The target is a bacterial DNA binding HTH domain-containing protein.

Target sequence: MEDTRLSLREIASRAAAQAERDAIRLALHATRGNKSAAARLLSTDYKTLHLKVKQYGIPTGQFREY

Starting nanobody, numbered sequentially along the chain: QVQLVESGGGLVQAGGSLRLSCAASERILSGSILGWFRQAPGKEREFVAAILWSTGATDYADSVKGRFTISRDNNKNTISLQMNSLKPEDTAVYYCAAFTLIVTPGTRRITEHWGQGTQVTVSS

A model of the two together, with the target as the first chain:
Amino acid sequence: MEDTRLSLREIASRAAAQAERDAIRLALHATRGNKSAAARLLSTDYKTLHLKVKQYGIPTGQFREY
Amino acid sequence: QVQLVESGGGLVQAGGSLRLSCAASERILSGSILGWFRQAPGKEREFVAAILWSTGATDYADSVKGRFTISRDNNKNTISLQMNSLKPEDTAVYYCAAFTLIVTPGTRRITEHWGQGTQVTVSS
């Protein structure tokens, strides 16, 4: 079952990553790019959020107020 | 399109309390973040408090921590801001805002919706 091109495990992993990216983008948008505030809203720590922002390539400049 | 309507503003003496409410015209999606912002005359709009709709997790500006409490009521589709120990510096127009992810084929876009604001005036 593991090698059927796209396993159930891989399907679930991809869906979880997309949901995580979306949640991080939304929290950063609501907090105007403040990672510490976004981490609190997402019930995680700053270091974890910072690394995921880098991992996902999420640009933080687009969340600032004009 | 969602509409947000604030209520509960008014005039209060320093040390007093007010409770603001914000009602949404449509059901709030579970992944949304709602919050309160304020703008004093001649100043930029500033963050006050936010709540993640799905979990109830909150964040507050340092200037209001311990004095203000944001809450949600899923059944009434509202958020509230309990403001205690009010100071003249809290005088502002208070805005409710909702940040929502819209997912359609080919797009994952964040939308912002803002209420019209409610005036809070704290006299010394």

Every structure and binding outcome here comes from prediction, and none has been measured.

What does the mutation Ser32→Thr do in the nanobody's CDR1?

Result: The candidate is inferior to the starting design by the score. Serine only grazes the target's Leu26, and threonine does the same despite its extra methyl group. The contacts do not explain the loss, and the starting design remains the working design.

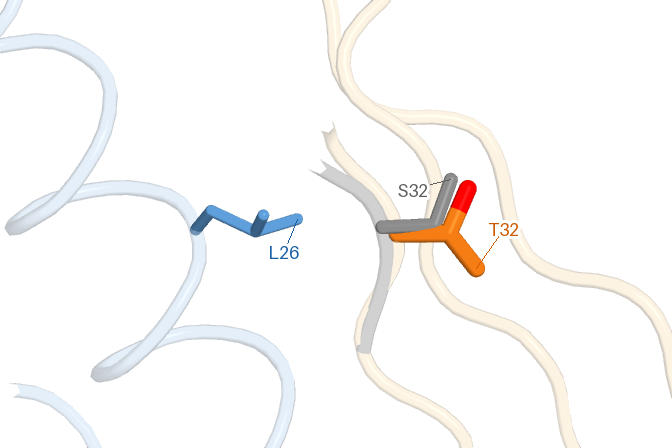
Ser32→Thr near the target's Leu26, with the old side chain in gray, the new one in orange and target residues in blue. Each close-up shows one of several predicted models, with close polar atoms joined by dashes; the discussion ignores those that don't recur across predictions.

How does Thr58→Ser in CDR2 fare?

Result: It is a predicted loss. Thr58 has only a glancing contact with the target's Leu41, yet the serine candidate cannot be placed reliably on the target. Threonine's branched side chain may help hold this stretch of the nanobody in shape.

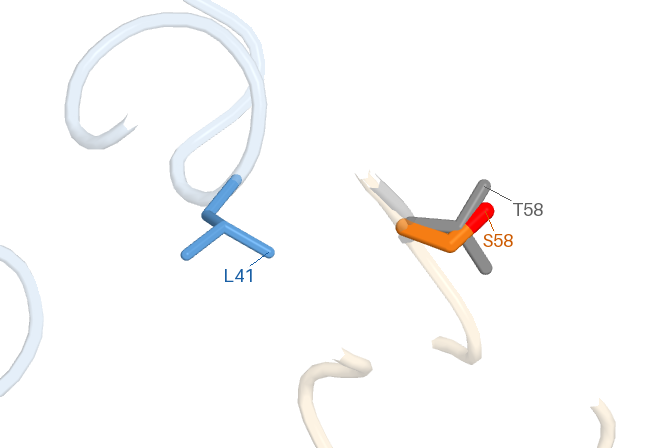
Thr58→Ser with the target's Leu41.

What happens with Arg108→Leu in CDR3?

Result: The candidate underperforms badly in silico. Arg108 packs against the target's Gln18 and Asp22, forms a salt bridge with Asp22 and makes a backbone hydrogen bond to Arg25. Leucine is shorter and uncharged, so it cannot pair with the aspartate, which may be why no dependable binding arrangement emerges.

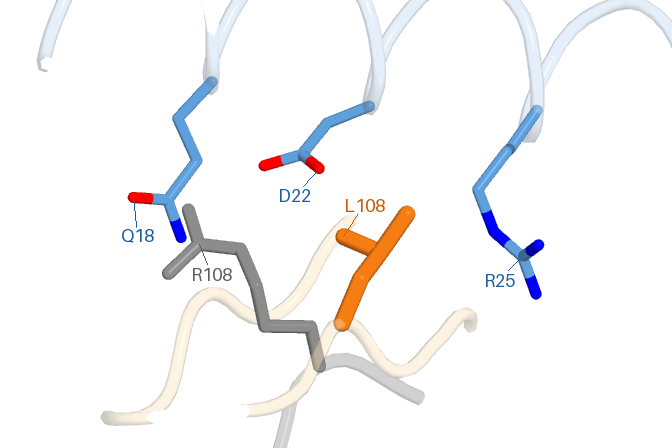
Arg108→Leu with the target's Gln18, Asp22 and Arg25.

What is the effect of Asp59→Glu in CDR2?

Result: A predicted loss follows. Asp59 lies against the target's Ala37 and Leu41 and forms a salt bridge with its Arg40. Glutamate keeps the charge but adds a methylene group, and the candidate's placement becomes uncertain. The inference is that reach matters here as well as charge.

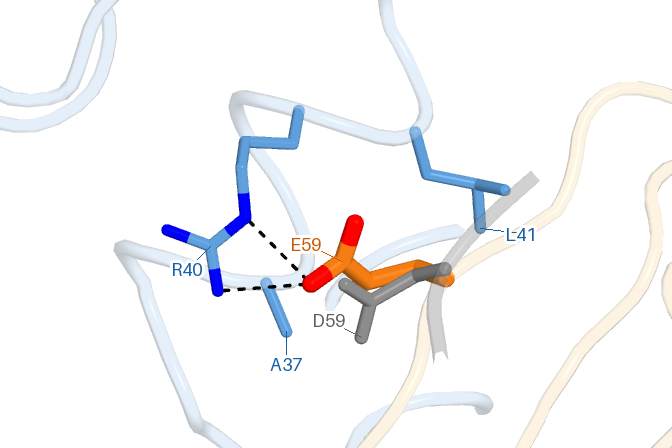
Asp59→Glu with the target's Ala37, Arg40 and Leu41.

How does the design respond to Phe99→Val in CDR3?

Result: By the score, this candidate is far inferior. The phenylalanine ring rests on the target's His29 and Ala30, whereas with valine the model finds no convincing fit. Valine is also hydrophobic, but probably too small to cover the same surface.

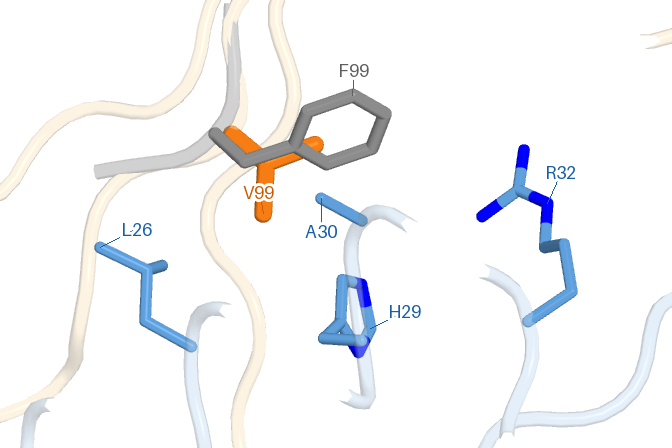
Phe99→Val, laid onto the earlier design's pose, with the target's Leu26, His29, Ala30 and Arg32.

What comes of Leu101→Gln, also in CDR3?

Result: The predicted loss is large. Leu101 packs against the target's Asp22, and the glutamine candidate has no trustworthy position on the target. A polar amide might seem a natural neighbour for an aspartate, but leucine's nonpolar bulk appears more useful, perhaps because it also supports the loop.

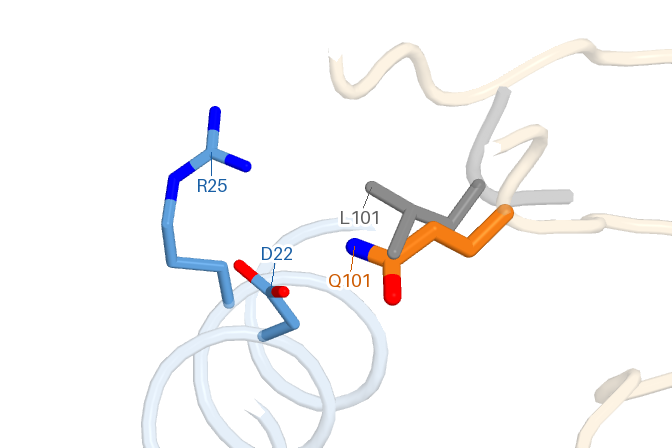
Leu101→Gln with the target's Asp22 and Arg25.

What does Ala57→Glu do in CDR2?

Result: It underperforms in silico by a wide margin. The small Ala57 sits against the target's Leu41, and glutamate leaves the complex poorly defined. A long, charged side chain may be costly to accommodate against this leucine.

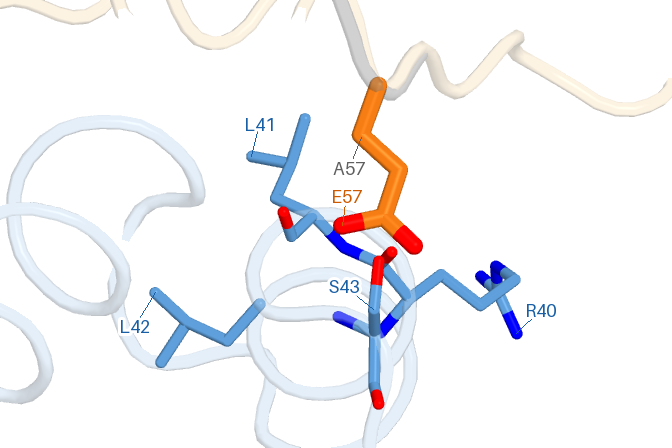
Ala57→Glu, laid onto the earlier design's pose, with the target's Arg40, Leu41, Leu42 and Ser43.

How does Asp59→Leu in CDR2 compare with the working design?

Result: The candidate is inferior by the score. Leucine might in principle suit the target's Ala37 and Leu41, but it gives up aspartate's salt bridge with Arg40, and no reliable arrangement is found. Taken with the glutamate result, this suggests that the site favors a side chain both short and acidic.

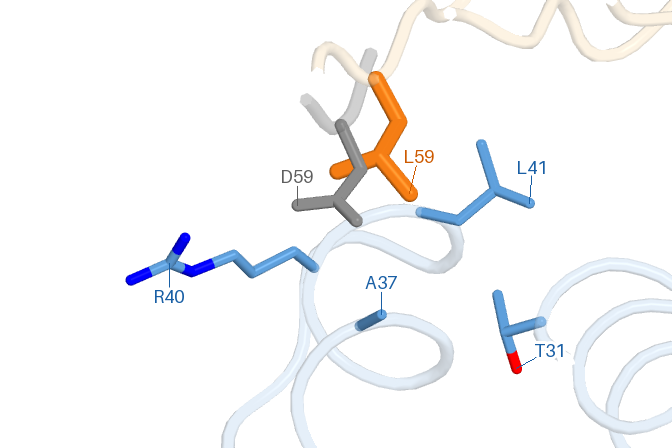
Asp59→Leu with the target's Thr31, Ala37, Arg40 and Leu41.

What about Phe99→Leu in CDR3?

Result: This is a large predicted loss. Leucine is bigger than valine, yet it too leaves the nanobody without a clear placement. The contact with the target's His29 and Ala30 seems to call for the breadth of a flat aromatic ring.

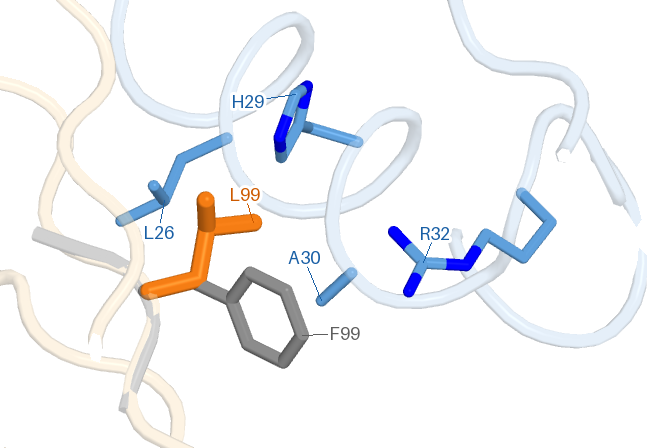
Phe99→Leu, laid onto the earlier design's pose, with the target's Leu26, His29, Ala30 and Arg32.

How does Ala57→Asn in CDR2 turn out?

Result: It outperforms the starting design in silico and becomes the working design. Asparagine keeps alanine's packing on the target's Leu41 and adds hydrogen bonds to the Leu41 backbone and to Ser43, where the helix gives way to a loop. Backbone carbonyls at the end of a helix often lack partners. Asparagine is short, neutral and able to donate hydrogen bonds, which may explain why it suits a site that glutamate does not.

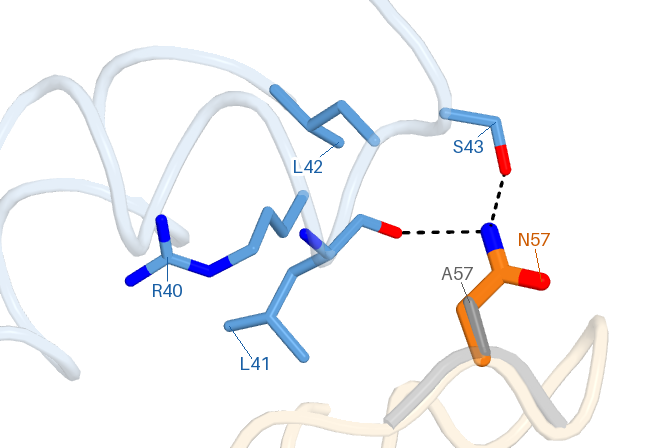
Ala57→Asn with the target's Arg40, Leu41, Leu42 and Ser43.

With Asn57 in place, what does Glu112→Asp do in CDR3?

Result: It brings a predicted gain, and Asp112 joins the working design. In the Asn57 design, Glu112 hydrogen bonds to the target's His29, though its packing on His29 and its salt bridge with Arg32, seen at the start, are no longer evident. Aspartate keeps the hydrogen bond and also packs against the histidine. The shorter, less flexible side chain plausibly makes a snugger fit.

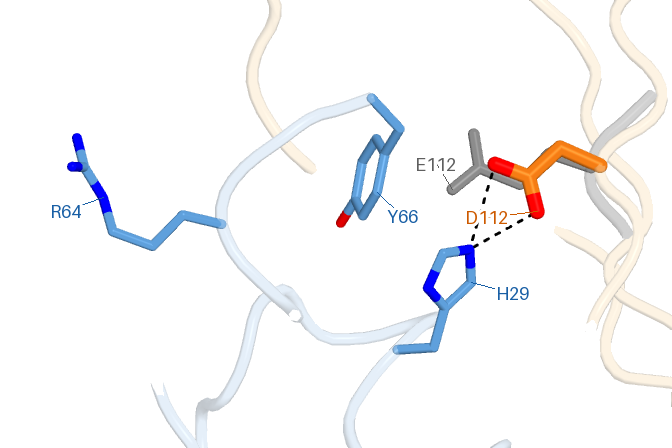
Glu112→Asp with the target's His29, Arg64 and Tyr66.

What follows from Leu29→Ser in the nanobody's CDR1?

Result: The candidate is about level with the working design by the score. Neither leucine nor serine makes lasting contact with the target. Elsewhere, the nanobody's Arg108 stops packing on the target's Asp22, with no evident cost overall. The working design keeps Leu29.

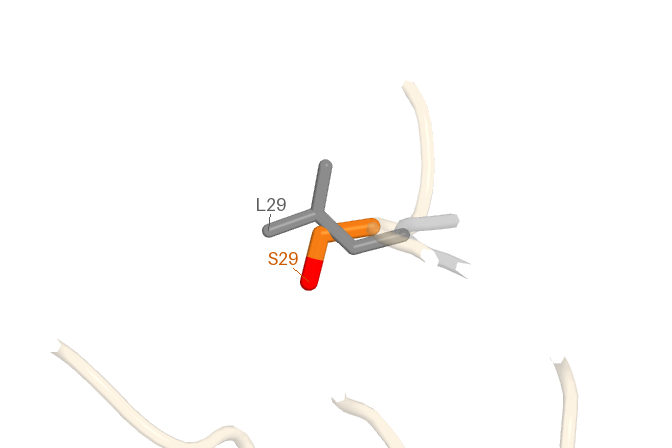
Leu29→Ser, with no target residue close enough to be drawn.

How does Asp112→Leu in CDR3 fare?

Result: It underperforms severely in silico. Aspartate both touches and hydrogen bonds to the target's His29, while the leucine candidate cannot be positioned with confidence. Leucine has a similar branched shape but cannot make that bond. Since glutamate and aspartate both make it, a polar, acidic partner for the histidine seems important.

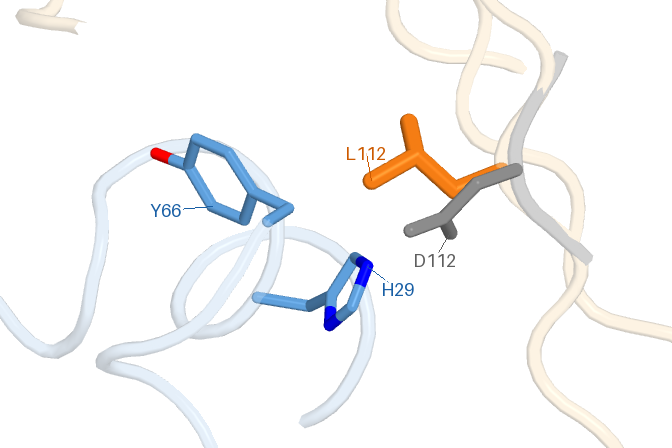
Asp112→Leu, laid onto the earlier design's pose, with the target's His29 and Tyr66.

What is the effect of Leu52→Tyr in CDR2?

Result: The candidate is superior by the score, so Tyr52 is carried forward with Asn57 and Asp112. Leucine only brushes the target's Leu41, whereas tyrosine packs against Leu42. The larger ring probably reaches hydrophobic surface that leucine leaves unused. The nanobody's Asn57 loses its hydrogen bond to the target's Ser43, so that bond appears dispensable in this setting.

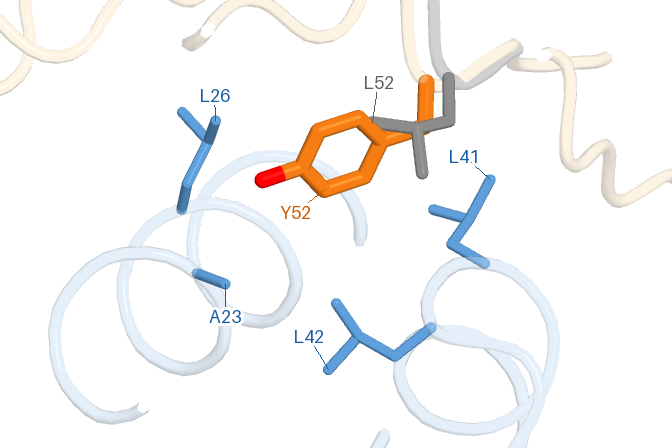
Leu52→Tyr with the target's Ala23, Leu26, Leu41 and Leu42.

What happens with Tyr52→Asp at the same position?

Result: The outcome is a predicted loss, and Tyr52 stays. Aspartate gives up the packing on the target's Leu42 and makes only faint contact with Leu41. A backbone hydrogen bond between the nanobody's framework Arg45 and the target's Arg32 also disappears. A small, charged group is probably a poor match for these leucines.

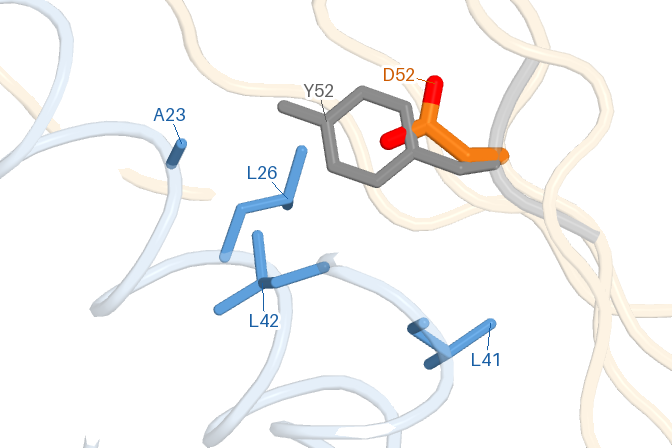
Tyr52→Asp with the target's Ala23, Leu26, Leu41 and Leu42.

What does Phe99→Leu do now that the design carries Tyr52, Asn57 and Asp112?

Result: Once again the candidate is far inferior by the score. With the ring no longer resting on the target's His29 and Ala30, the model settles on no credible complex. The gains at other positions do not appear to reduce the need for phenylalanine.

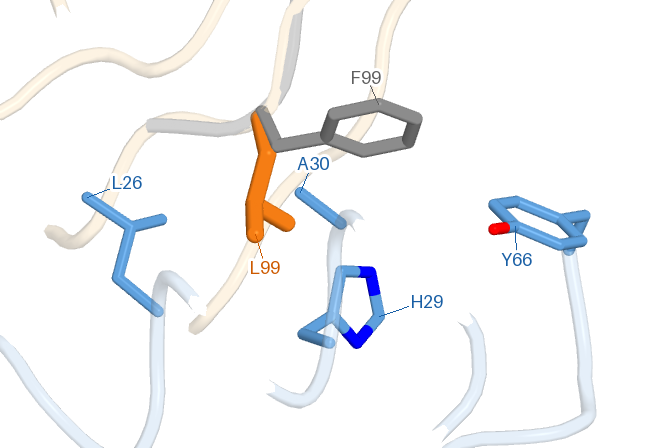
Phe99→Leu, laid onto the earlier design's pose, with the target's Leu26, His29, Ala30 and Tyr66.

How does Arg108→Gln in CDR3 compare?

Result: It gives a large predicted loss. In the working design, arginine packs on the target's Gln18, forms a salt bridge with Asp22 and makes a backbone hydrogen bond to Arg25. Glutamine merely skims Asp22 and Arg25. Polarity alone seems unable to replace arginine's length and positive charge.

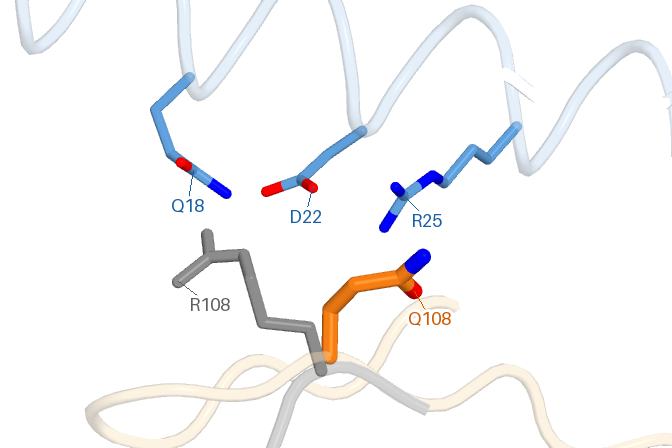
Arg108→Gln with the target's Gln18, Asp22 and Arg25.

What comes of Asp59→Arg in CDR2?

Result: The candidate underperforms heavily in silico. Asp59 now packs against the target's Ala37, Arg40 and Leu41 while keeping its salt bridge with Arg40, and with arginine the placement is in doubt. A bulky positive side chain facing Arg40 probably brings both repulsion and crowding, consistent with a larger loss than glutamate or leucine gave in the starting design.

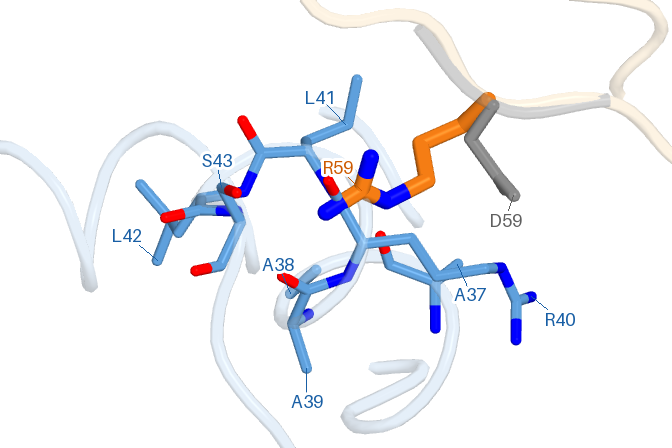
Asp59→Arg, laid onto the earlier design's pose, with the target's Ala37, Ala38, Ala39, Arg40, Leu41, Leu42 and Ser43.

How does Arg108→Met in CDR3 turn out?

Result: It is inferior by the score, though less so than the glutamine candidate. Methionine packs on the target's Asp22 and Arg25, and the nanobody's Leu101 gains packing on the target's Leu26. However, arginine's salt bridge, backbone hydrogen bond and contact with Gln18 are gone. A long, flexible, nonpolar chain may mimic arginine's stem better than leucine or glutamine can, but it cannot supply the charge. Arg108 stays.

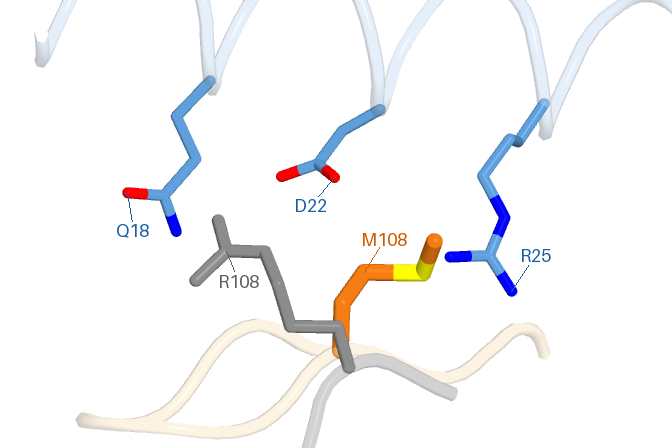
Arg108→Met with the target's Gln18, Asp22 and Arg25.

The best design overall carries Leu52→Tyr, Ala57→Asn and Glu112→Asp. It is far superior to the starting design by the score, and its predicted interface is moderately confident.

Final nanobody sequence: QVQLVESGGGLVQAGGSLRLSCAASERILSGSILGWFRQAPGKEREFVAAIYWSTGNTDYADSVKGRFTISRDNNKNTISLQMNSLKPEDTAVYYCAAFTLIVTPGTRRITDHWGQGTQVTVSS

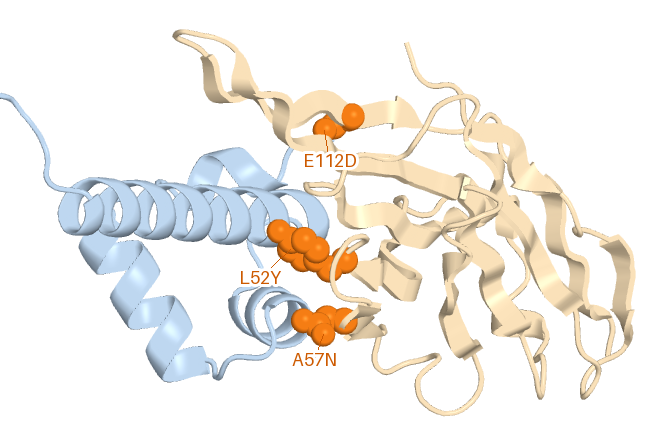
The whole final complex, with the target in pale blue, the nanobody in pale orange and the side chains that differ from the start as orange spheres.

What does this target want from a binder?

Along the target helix running from Gln18 to Ala30, the predictions favor a CDR3 with arginine at 108 to pair with the target's Asp22, and leucine at 101 to pack beside it. They also favor phenylalanine at 99 over the target's His29 and Ala30, and a short acid at 112 to hydrogen bond with His29.

Around the target's Arg40, Leu41 and Leu42, they favor a CDR2 with aspartate at 59 for the salt bridge, a small neutral amide at 57 for the Leu41 backbone, and an aromatic ring at 52 for Leu42. The nanobody's Ile33, Ala50 and Ile110 supply further packing, including on the target's Leu26 and Leu41, and its Arg45 makes a backbone hydrogen bond to the target's Arg32, although none of these positions was varied.

The predictions argue against removing the charge at nanobody positions 108 or 112, replacing the ring at 99 with an aliphatic side chain, putting glutamine at 101, or placing acids at 52 or 57. At 59, lengthening the side chain or removing its charge is unfavorable, and reversing the charge especially so. Even swaps between serine and threonine at 32 and 58 carry a predicted cost, so a light contact does not mean a position is free to change.